User: The target is a MarR family transcriptional regulator from Methanoregula.

Target sequence: MTQDMRDRTADALLALIPLYYKNVIRHRPPIAGIQLAQVHTLGILTKAGSLTMSEIGSRLYISRPYMTRLADQMIADGLVERRPDPDDRRVIKLAITEKGKKYLRQSITWFKNDLKKNLSGLSDSDIGKLCTALEDTYRILSSLQAG

Starting minibinder: SALAEFFDILIEAADEKAREILEKGGEEDEVYLTQANAIYLASHAALILTDDPTKKEVREVYDYAIEQQLNPKKFDPEVYEKAKKLLKEIFKKL

Modelled complex:
């Protein structure tokens, strides 16, 4: 009984990958006017507070020449700023600005609204069931140690 | 595989969105950024999932995708098609 449920759970998890991309986010190609590399950079800076360009590039797999160009554009656009490290003033880190936080929030909101459009074909009953199932799934899987 | 299907769906969605933008009178920059973002996502995943020498080839595509996000007016359709072909073969093997 328990082993059968483990098999069914594994099957469901594997099946959800293509199903989600096919039915839920198929109409979400990259958002027009948004550079995903910028959004990813802003996301990790929000979580970390500040990081050097080397640290950002390492986390996002971005090579130094392109990380420099990306950072320079983001600074010119006012999304991030240079800050000396308080523990070593010779170290320069990047930190998200208030404009960068607003840009990140707007990007996330735009994405959520797009997802809601893709779910509009579900009945109210099915949305309720899906919401409960997803909240339970998130809670249960969050109990696993982050890898 | 699930990853091969993920890649196909991602690229089909990006190309469909690009056509939609053009049909609505949108700008080519918006089309090219849409396609660049799709290659960025796929190549990022491939960088995580592959080892050298494949990883080196993927890195070149990833760097190109970042460049195209920064400078969409320099989009090259031939390079885009080559990137899709390379990534499709990689995702088939994963």
């Amino acid at each position: 009984m328990t082993q059968d449920m483990r098999d069914r759970t594994a099957d469901a998890l594997l099946a959800l990958i293509p199903l989600y991309y096919k039915n839920v986010i198929r109409h979400r190609p990259p958002i027009a006017g948004i550079q995903l590399a910028q959004v990813h950079t802003l996301g990790i800076l929000t979580k970390a507070g500040s990081l050097t360009m080397s640290e950002i590039g390492s986390r996002l797999y971005i090579s130094r020449p392109y990380m420099t160009r990306l950072a320079d554009q983001m600074i010119a656009d006012g999304l991030v700023e240079r800050r000396p490290d308080p523990d070593d003033r010779r170290v320069i880190k990047l930190a998200i600005t208030e404009k960068g936080k607003k840009y990140l929030r707007q990007s996330i909101t735009w994405f959520k609204n797009d997802l809601k459009k893709n779910l509009s074909g579900l009945s109210d009953s099915d949305i309720g069931k899906l919401c409960t199932a997803l909240e339970d799934t998130y809670r249960i899987l969050s109990s696993l140690q982050a890898g | 595989s699930a990853l091969a299907e993920f890649f196909d769906i991602l690229i089909e969605a990006a190309d469909e969105k690009a056509r939609e933008i053009l049909e609505k009178g949108g700008e080519e920059d918006e089309v090219y950024l849409t396609q660049a973002n799709a290659i960025y996502l796929a190549s990022h995943a491939a960088l995580i999932l592959t080892d050298d020498p494949t990883k080196k080839e993927v890195r070149e595509v990833y760097d190109y995708a970042i460049e195209q996000q920064l400078n969409p007016k320099k989009f090259d359709p031939e390079v885009y098609e080559k990137a899709k072909k390379l990534l499709k073969e990689i995702f088939k093997k994963l």

Model: All structures and binding outcomes here are computed predictions, with no assay behind them.

User: The first step is p.Ala2Pro/p.Asp63His. Binder Ala2 touches target Pro18, and binder Asp63 touches target Tyr66. What happens?

Model: The design ranks better and becomes the baseline. Pro2 adds target Leu14, while His63 adds target Ile62 and Ser63, hydrogen bonding to the latter's backbone. Either broader contact could explain the gain.

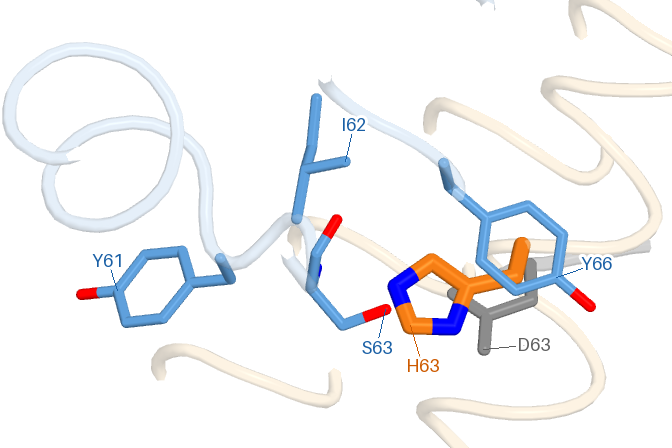
p.Asp63His beside target Ile62, Ser63 and Tyr66, with the old side chain gray, the new one orange and target residues blue. Here and below, any dashes link polar atoms that lie close in one sampled model; the text counts only contacts that most of the models share.

User: What about p.Thr34Ser/p.Asn37Met in helix 2? Thr34 has no steady partner; Asn37 hydrogen bonds to the backbone of target Ile34 and Leu36.

Model: Predicted affinity decreases sharply, so both are dropped. Ser34 finds no partner, and Met37 rests against target Ile31 and Leu36. Methionine cannot replace the amide's hydrogen bonds, which is the likely cost.

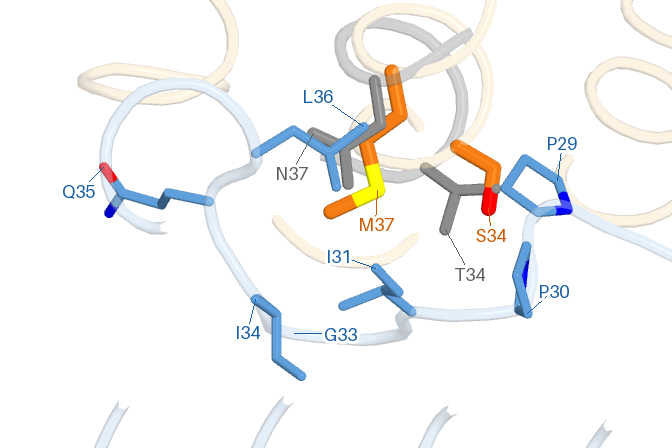
p.Thr34Ser/p.Asn37Met near target Ile31, Ile34 and Leu36.

User: And p.Lys17Asp/p.Ile48Leu? Lys17 sits near the like charge of target Arg28, and Ile48 contacts target Tyr61.

Model: The ranking hardly moves, and the baseline stays. Asp17 forms a salt bridge with target Arg26, and Leu48 keeps Tyr61. Backbone hydrogen bonds lost from binder Arg59 and Gln69 may offset the better charge pairing.

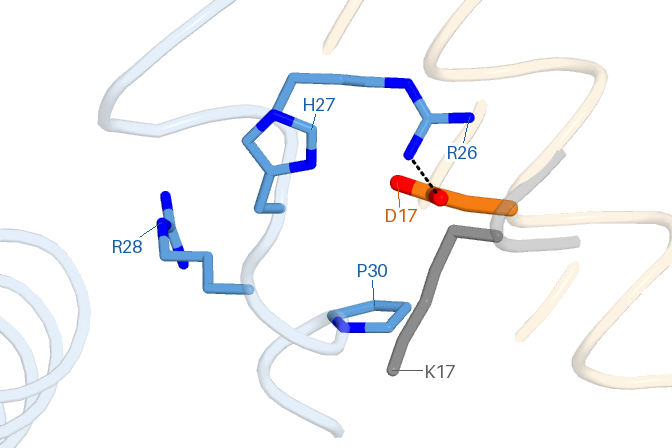
p.Lys17Asp near target Arg26, Arg28 and Pro30.

User: How does p.Ala13Gln/p.Lys17Gln/p.Tyr62Lys fare? Ala13 touches target His27, and Lys17 is still near target Arg28. Tyr62 contacts target Tyr61 and Ile62 and bonds to the Leu60 backbone.

Model: It comes out ahead in the prediction, and all three carry forward. Gln13 hydrogen bonds to the backbone of target Tyr21 and Ile25, Gln17 lies against target His27 and Arg28, and Lys62 preserves the Leu60 bond. Added hydrogen bonding and relieved repulsion may both contribute.

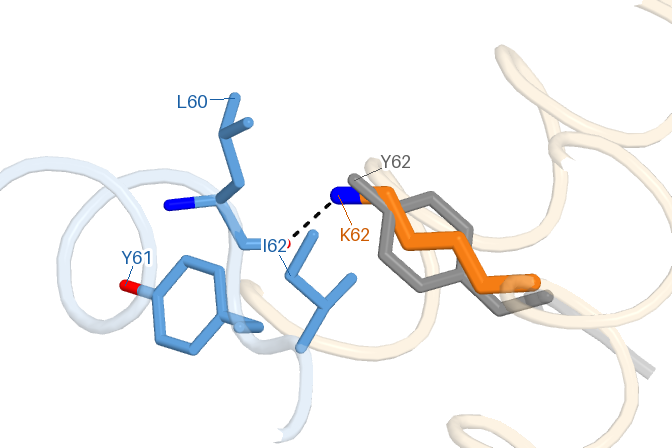
p.Tyr62Lys beside target Leu60, Tyr61 and Ile62.

User: Next is p.Gln35Phe/p.Leu47Met in helix 2. Gln35 has no steady partner, and Leu47 touches target Tyr61.

Model: The modelled interaction gets stronger, making this the baseline. Met47 keeps Tyr61, Phe35 has no steady partner either, and binder Leu10 picks up target Tyr21. These contacts do not clearly explain the gain.

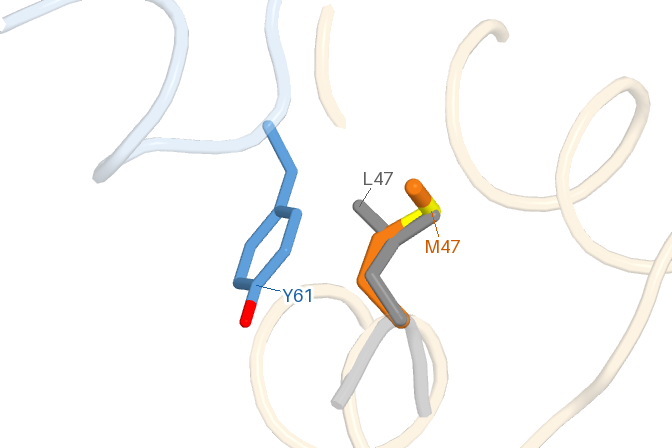
p.Leu47Met beside target Tyr61.

User: What of p.Leu41Phe/p.Arg59Trp? Leu41 touches target His27, and Arg59 touches target Ile62.

Model: The pair is expected to hurt and is discarded. Phe41 shifts to target Tyr21 and Leu36, while Trp59 adds target Ser63 and a bond to the Tyr61 backbone. The added contacts leave the decline unexplained.

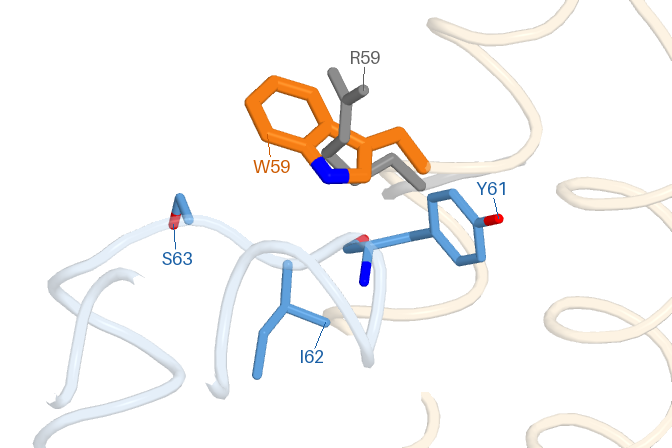
p.Arg59Trp beside target Tyr61, Ile62 and Ser63.

User: And p.Leu10Val/p.Thr50Val/p.Ile66Val? Leu10 contacts target Tyr21, Thr50 sits in a loop without a partner, and Ile66 contacts target Ile62.

Model: Predicted affinity is about level, so nothing is adopted. Val10 and Val50 make no steady contact, and Val66 grazes target Ala37 and Ile62. The weakened contacts seem to contribute little.

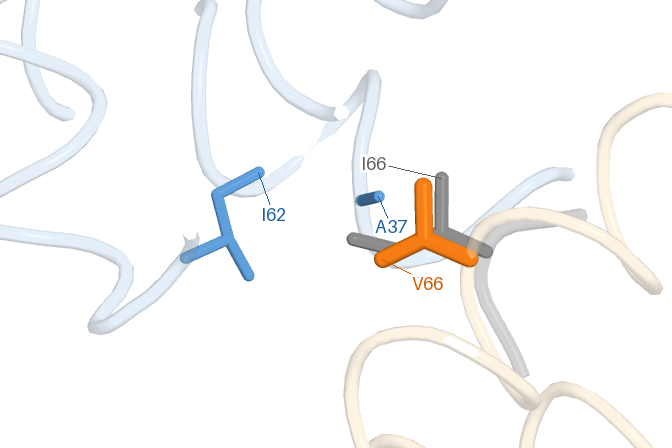
p.Ile66Val near target Ala37 and Ile62.

User: Suppose we take p.Leu41Ile/p.Ile66Val, where the old residues meet target His27 and Ile62, respectively?

Model: It ties with the baseline, which stands. Ile41 moves to target Leu36, and Val66 makes only glancing contacts. Both positions appear to tolerate a similar aliphatic side chain.

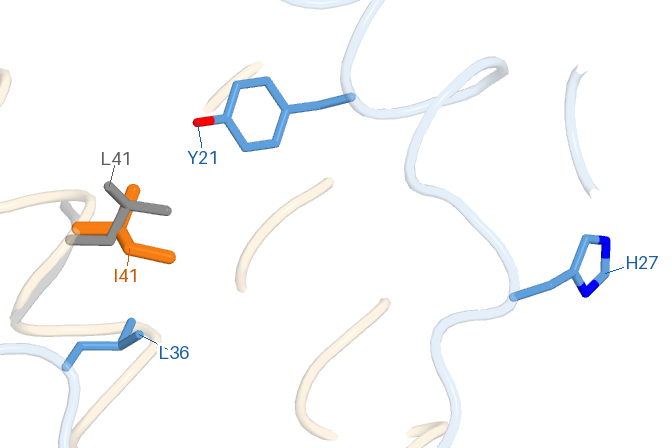
p.Leu41Ile near target Tyr21, His27 and Leu36.

User: How about p.Pro2Val/p.Gln69His? Pro2 covers target Leu14 and Pro18. Gln69 bonds through its backbone to target Gln35, and also to the backbone of target Ala37.

Model: This ranks worse and is set aside. Val2 keeps both partners. His69 retains the Gln35 bond but only leans on Ala37, suggesting that the lost hydrogen bond matters.

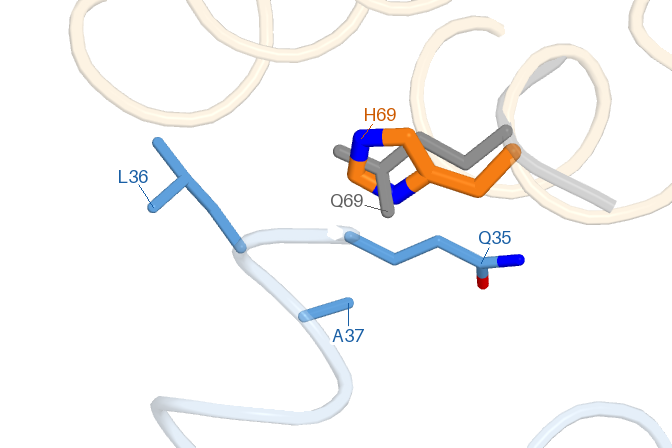
p.Gln69His beside target Gln35, Leu36 and Ala37.

User: Now p.Phe6Tyr/p.Lys62Phe. Phe6 contacts target Ile17 and Tyr21; Lys62 touches target Ile62 and bonds to the Leu60 backbone.

Model: It falls far behind in the prediction, and neither is kept. Tyr6 has the same partners. Phe62 touches target Tyr61 and Ile62 but lacks the hydrogen bond that tyrosine and lysine both supply. That loss is a plausible cause, though Tyr6's hydroxyl could also fit poorly.

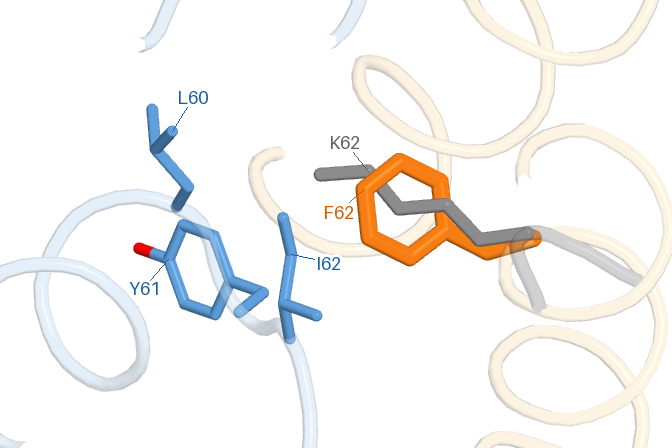
p.Lys62Phe beside target Leu60, Tyr61 and Ile62.

User: What does p.His63Asn/p.Ile66Val do? His63 contacts target Ile62 and Tyr66 and bonds to the Ser63 backbone; Ile66 touches target Ile62.

Model: The modelled interaction is essentially unchanged, so the baseline holds. Asn63 bonds to both the backbone and side chain of target Ser63, and Val66 keeps Ile62. An amide apparently substitutes for the ring.

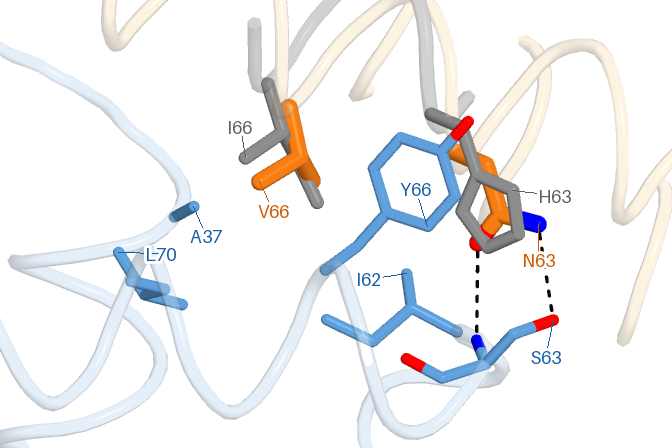
p.His63Asn/p.Ile66Val near target Ile62, Ser63 and Tyr66.

User: And p.Ile21Met/p.Glu30Asp? Ile21 touches target Pro29, while Glu30 has no steady partner.

Model: The prediction is much the same, and both are left out. Met21 brushes target Pro29 and Pro30, and Asp30 meets target Ala32. This target loop seems undemanding here.

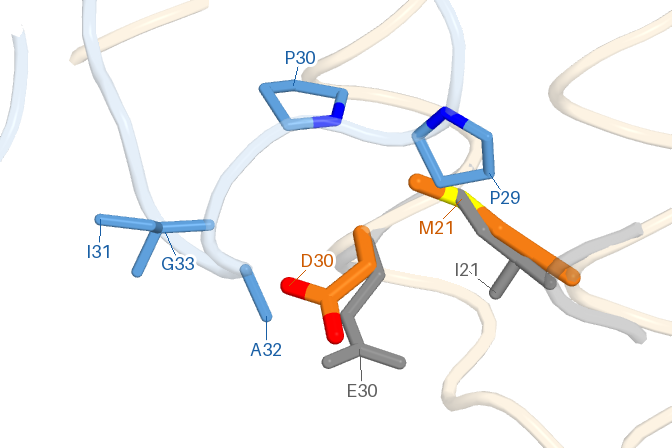
p.Ile21Met/p.Glu30Asp near target Pro29, Pro30 and Ala32.

User: Consider p.His63Asn/p.Ile66Val/p.Leu70Val in helix 3. His63 holds target Ser63, Ile66 touches target Ile62, and Leu70 contacts target Arg69 and Gln73.

Model: It ranks alongside the baseline without replacing it. Asn63 again bonds to Ser63, and Val66 touches target Ala37, Ile62 and Leu70. Val70 trades Arg69 for target Leu70 and bonds through its backbone to Gln73, perhaps an even exchange.

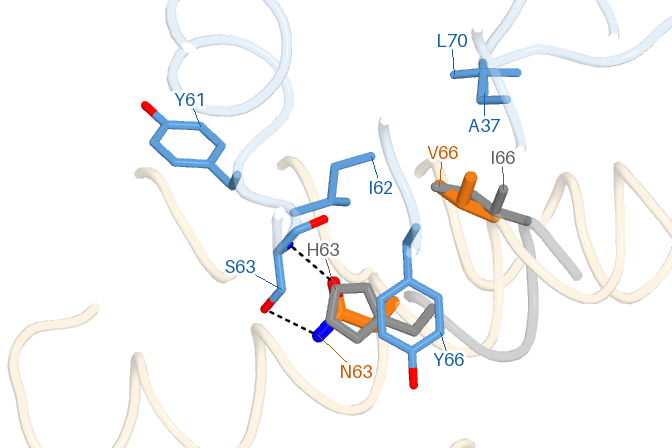
p.His63Asn/p.Ile66Val near target Ala37, Ile62, Ser63 and Leu70.

User: What about p.Gln13Ala/p.Met47Ala? Gln13 bonds to the backbone of target Tyr21, and Met47 contacts target Tyr61.

Model: Predicted affinity decreases, so the old residues stay. Ala13 only skims target Arg28, and Ala47 still touches Tyr61. Either the missing hydrogen bond or the smaller nonpolar surface could be responsible.

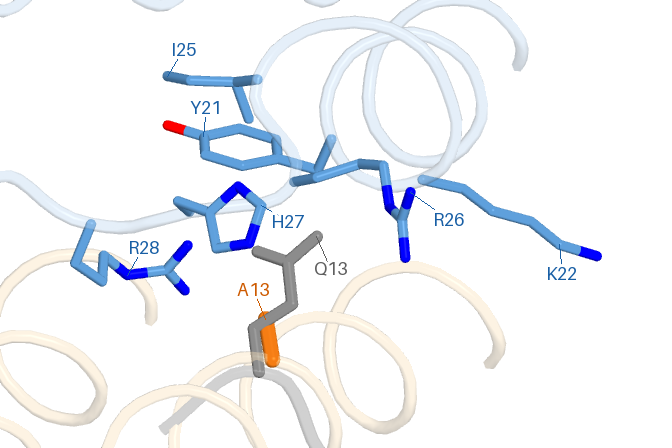
p.Gln13Ala near target Tyr21 and Arg28.

User: And p.Ile9Met/p.Thr34Val? Ile9 contacts target Pro18, Tyr21 and Lys22, while Thr34 just reaches target Pro29.

Model: The modelled interaction gets weaker, and the pair is dropped. Met9 loses Pro18, and Val34 has no steady partner. Branched isoleucine may fit this patch better, although position 34 could share the blame.

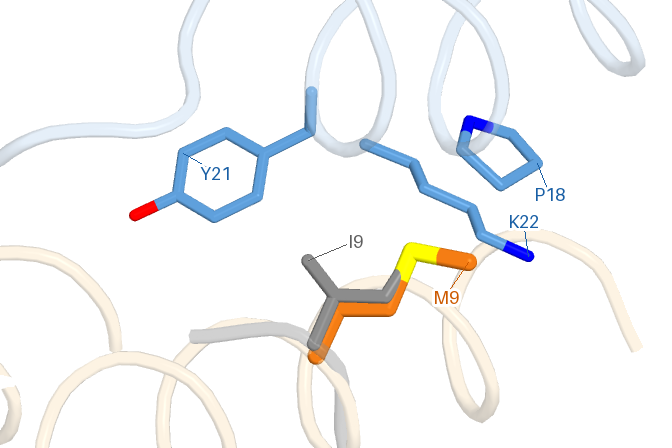
p.Ile9Met beside target Pro18, Tyr21 and Lys22.

User: How does p.Leu3Tyr/p.His44Leu/p.Ile66Tyr do? Leu3 touches target Leu14, His44 touches target His40 and Tyr61, and Ile66 touches target Ile62.

Model: It ranks far worse and is discarded. Tyr3 scarcely reaches Leu14, and Leu44 loses His40. Binder Tyr66 adds target Tyr66, but binder His63 loses target Ile62 and Ser63. The ring may crowd its neighbour, though no replacement is isolated.

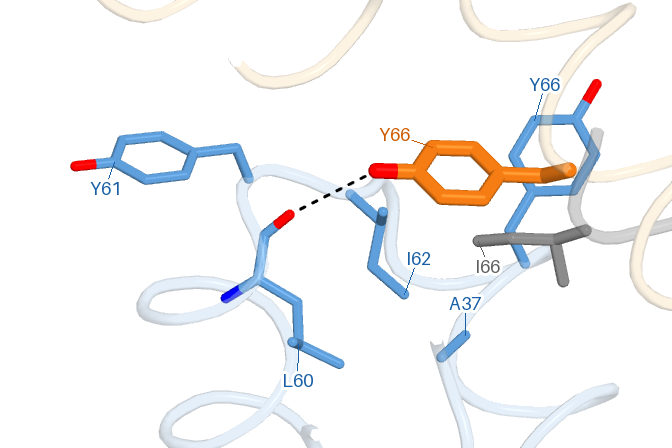
p.Ile66Tyr beside target Ile62 and Tyr66.

User: What happens with p.Gln17Ala/p.Glu67Tyr? Gln17 bonds to the backbone of target His27 and touches Arg28 and Pro29; Glu67 forms a salt bridge with target Arg69.

Model: Predicted affinity holds roughly steady, and the baseline remains. Ala17 grazes target Pro30, and Tyr67 grazes target Tyr66 and Arg69. Both polar links seem dispensable, though new contacts elsewhere may compensate.

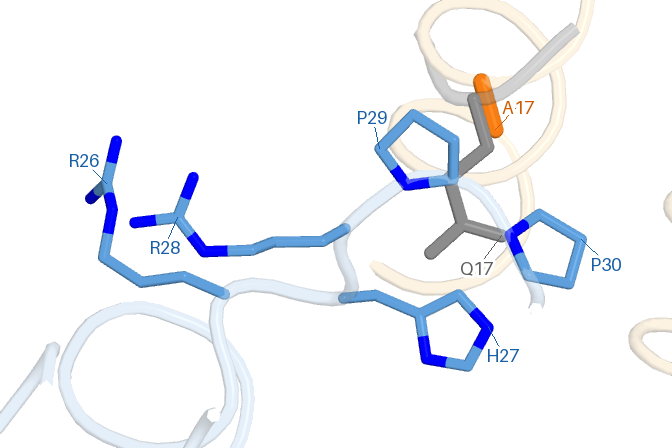
p.Gln17Ala near target His27, Arg28, Pro29 and Pro30.

User: And p.Leu10Val/p.Ile66Val/p.Leu70Val? Leu10 meets target Tyr21, Ile66 meets target Ile62, and Leu70 meets target Arg69 and Gln73.

Model: It comes out about even and is not adopted. Val10 loses its partner, but Val66 keeps Ile62, Val70 keeps Gln73, and both reach target Leu70. Shorter side chains appear sufficient here.

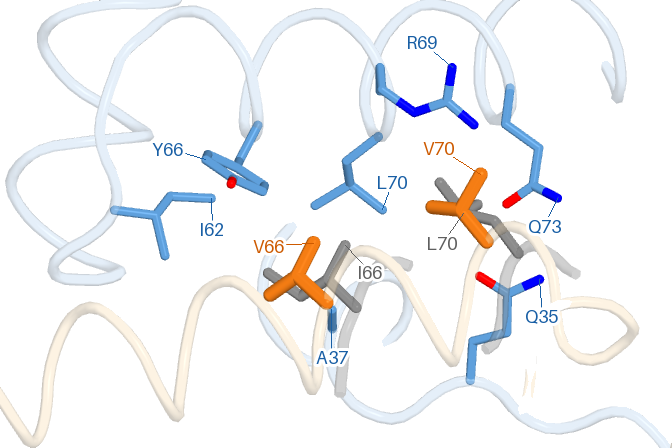
p.Ile66Val/p.Leu70Val near target Ile62, Leu70 and Gln73.

User: Which design is best overall?

Model: The baseline from step five, carrying p.Ala2Pro/p.Ala13Gln/p.Lys17Gln/p.Gln35Phe/p.Leu47Met/p.Tyr62Lys/p.Asp63His. It ranks far better than the start, with a confidently predicted interface.

Its sequence: SPLAEFFDILIEQADEQAREILEKGGEEDEVYLTFANAIYLASHAAMILTDDPTKKEVREVKHYAIEQQLNPKKFDPEVYEKAKKLLKEIFKKL

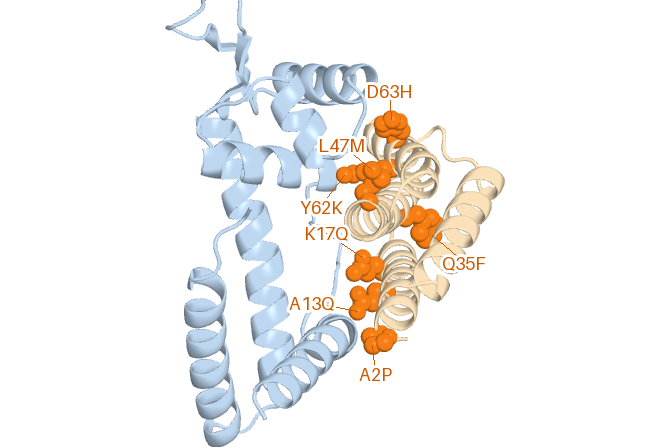
The final complex, with the target pale blue, the binder pale orange and side chains that differ from the start as orange spheres.

User: What does this target want from a binder?

Model: The predictions favor side chains that hydrogen bond to the target's backbone: binder Gln13 to Tyr21, Asn37 to Ile34 and Leu36, Lys62 to Leu60, His63 or Asn63 to Ser63, and Gln69 to Ala37.

Around these, they favor nonpolar Pro2, Leu3, Phe6 and Ile9 against the target helix spanning Leu14 to Lys22, with binder Tyr40 and His44 by target His40, and binder Met47 and Ile48 on target Tyr61. Binder positions 10, 66 and 70 tolerate valine.

They disfavor nonpolar replacements at binder positions 13, 37 and 62, and combinations that put aromatic rings at 41 and 59 or at 3 and 66. Because every step combines replacements, these preferences for individual positions remain inferences.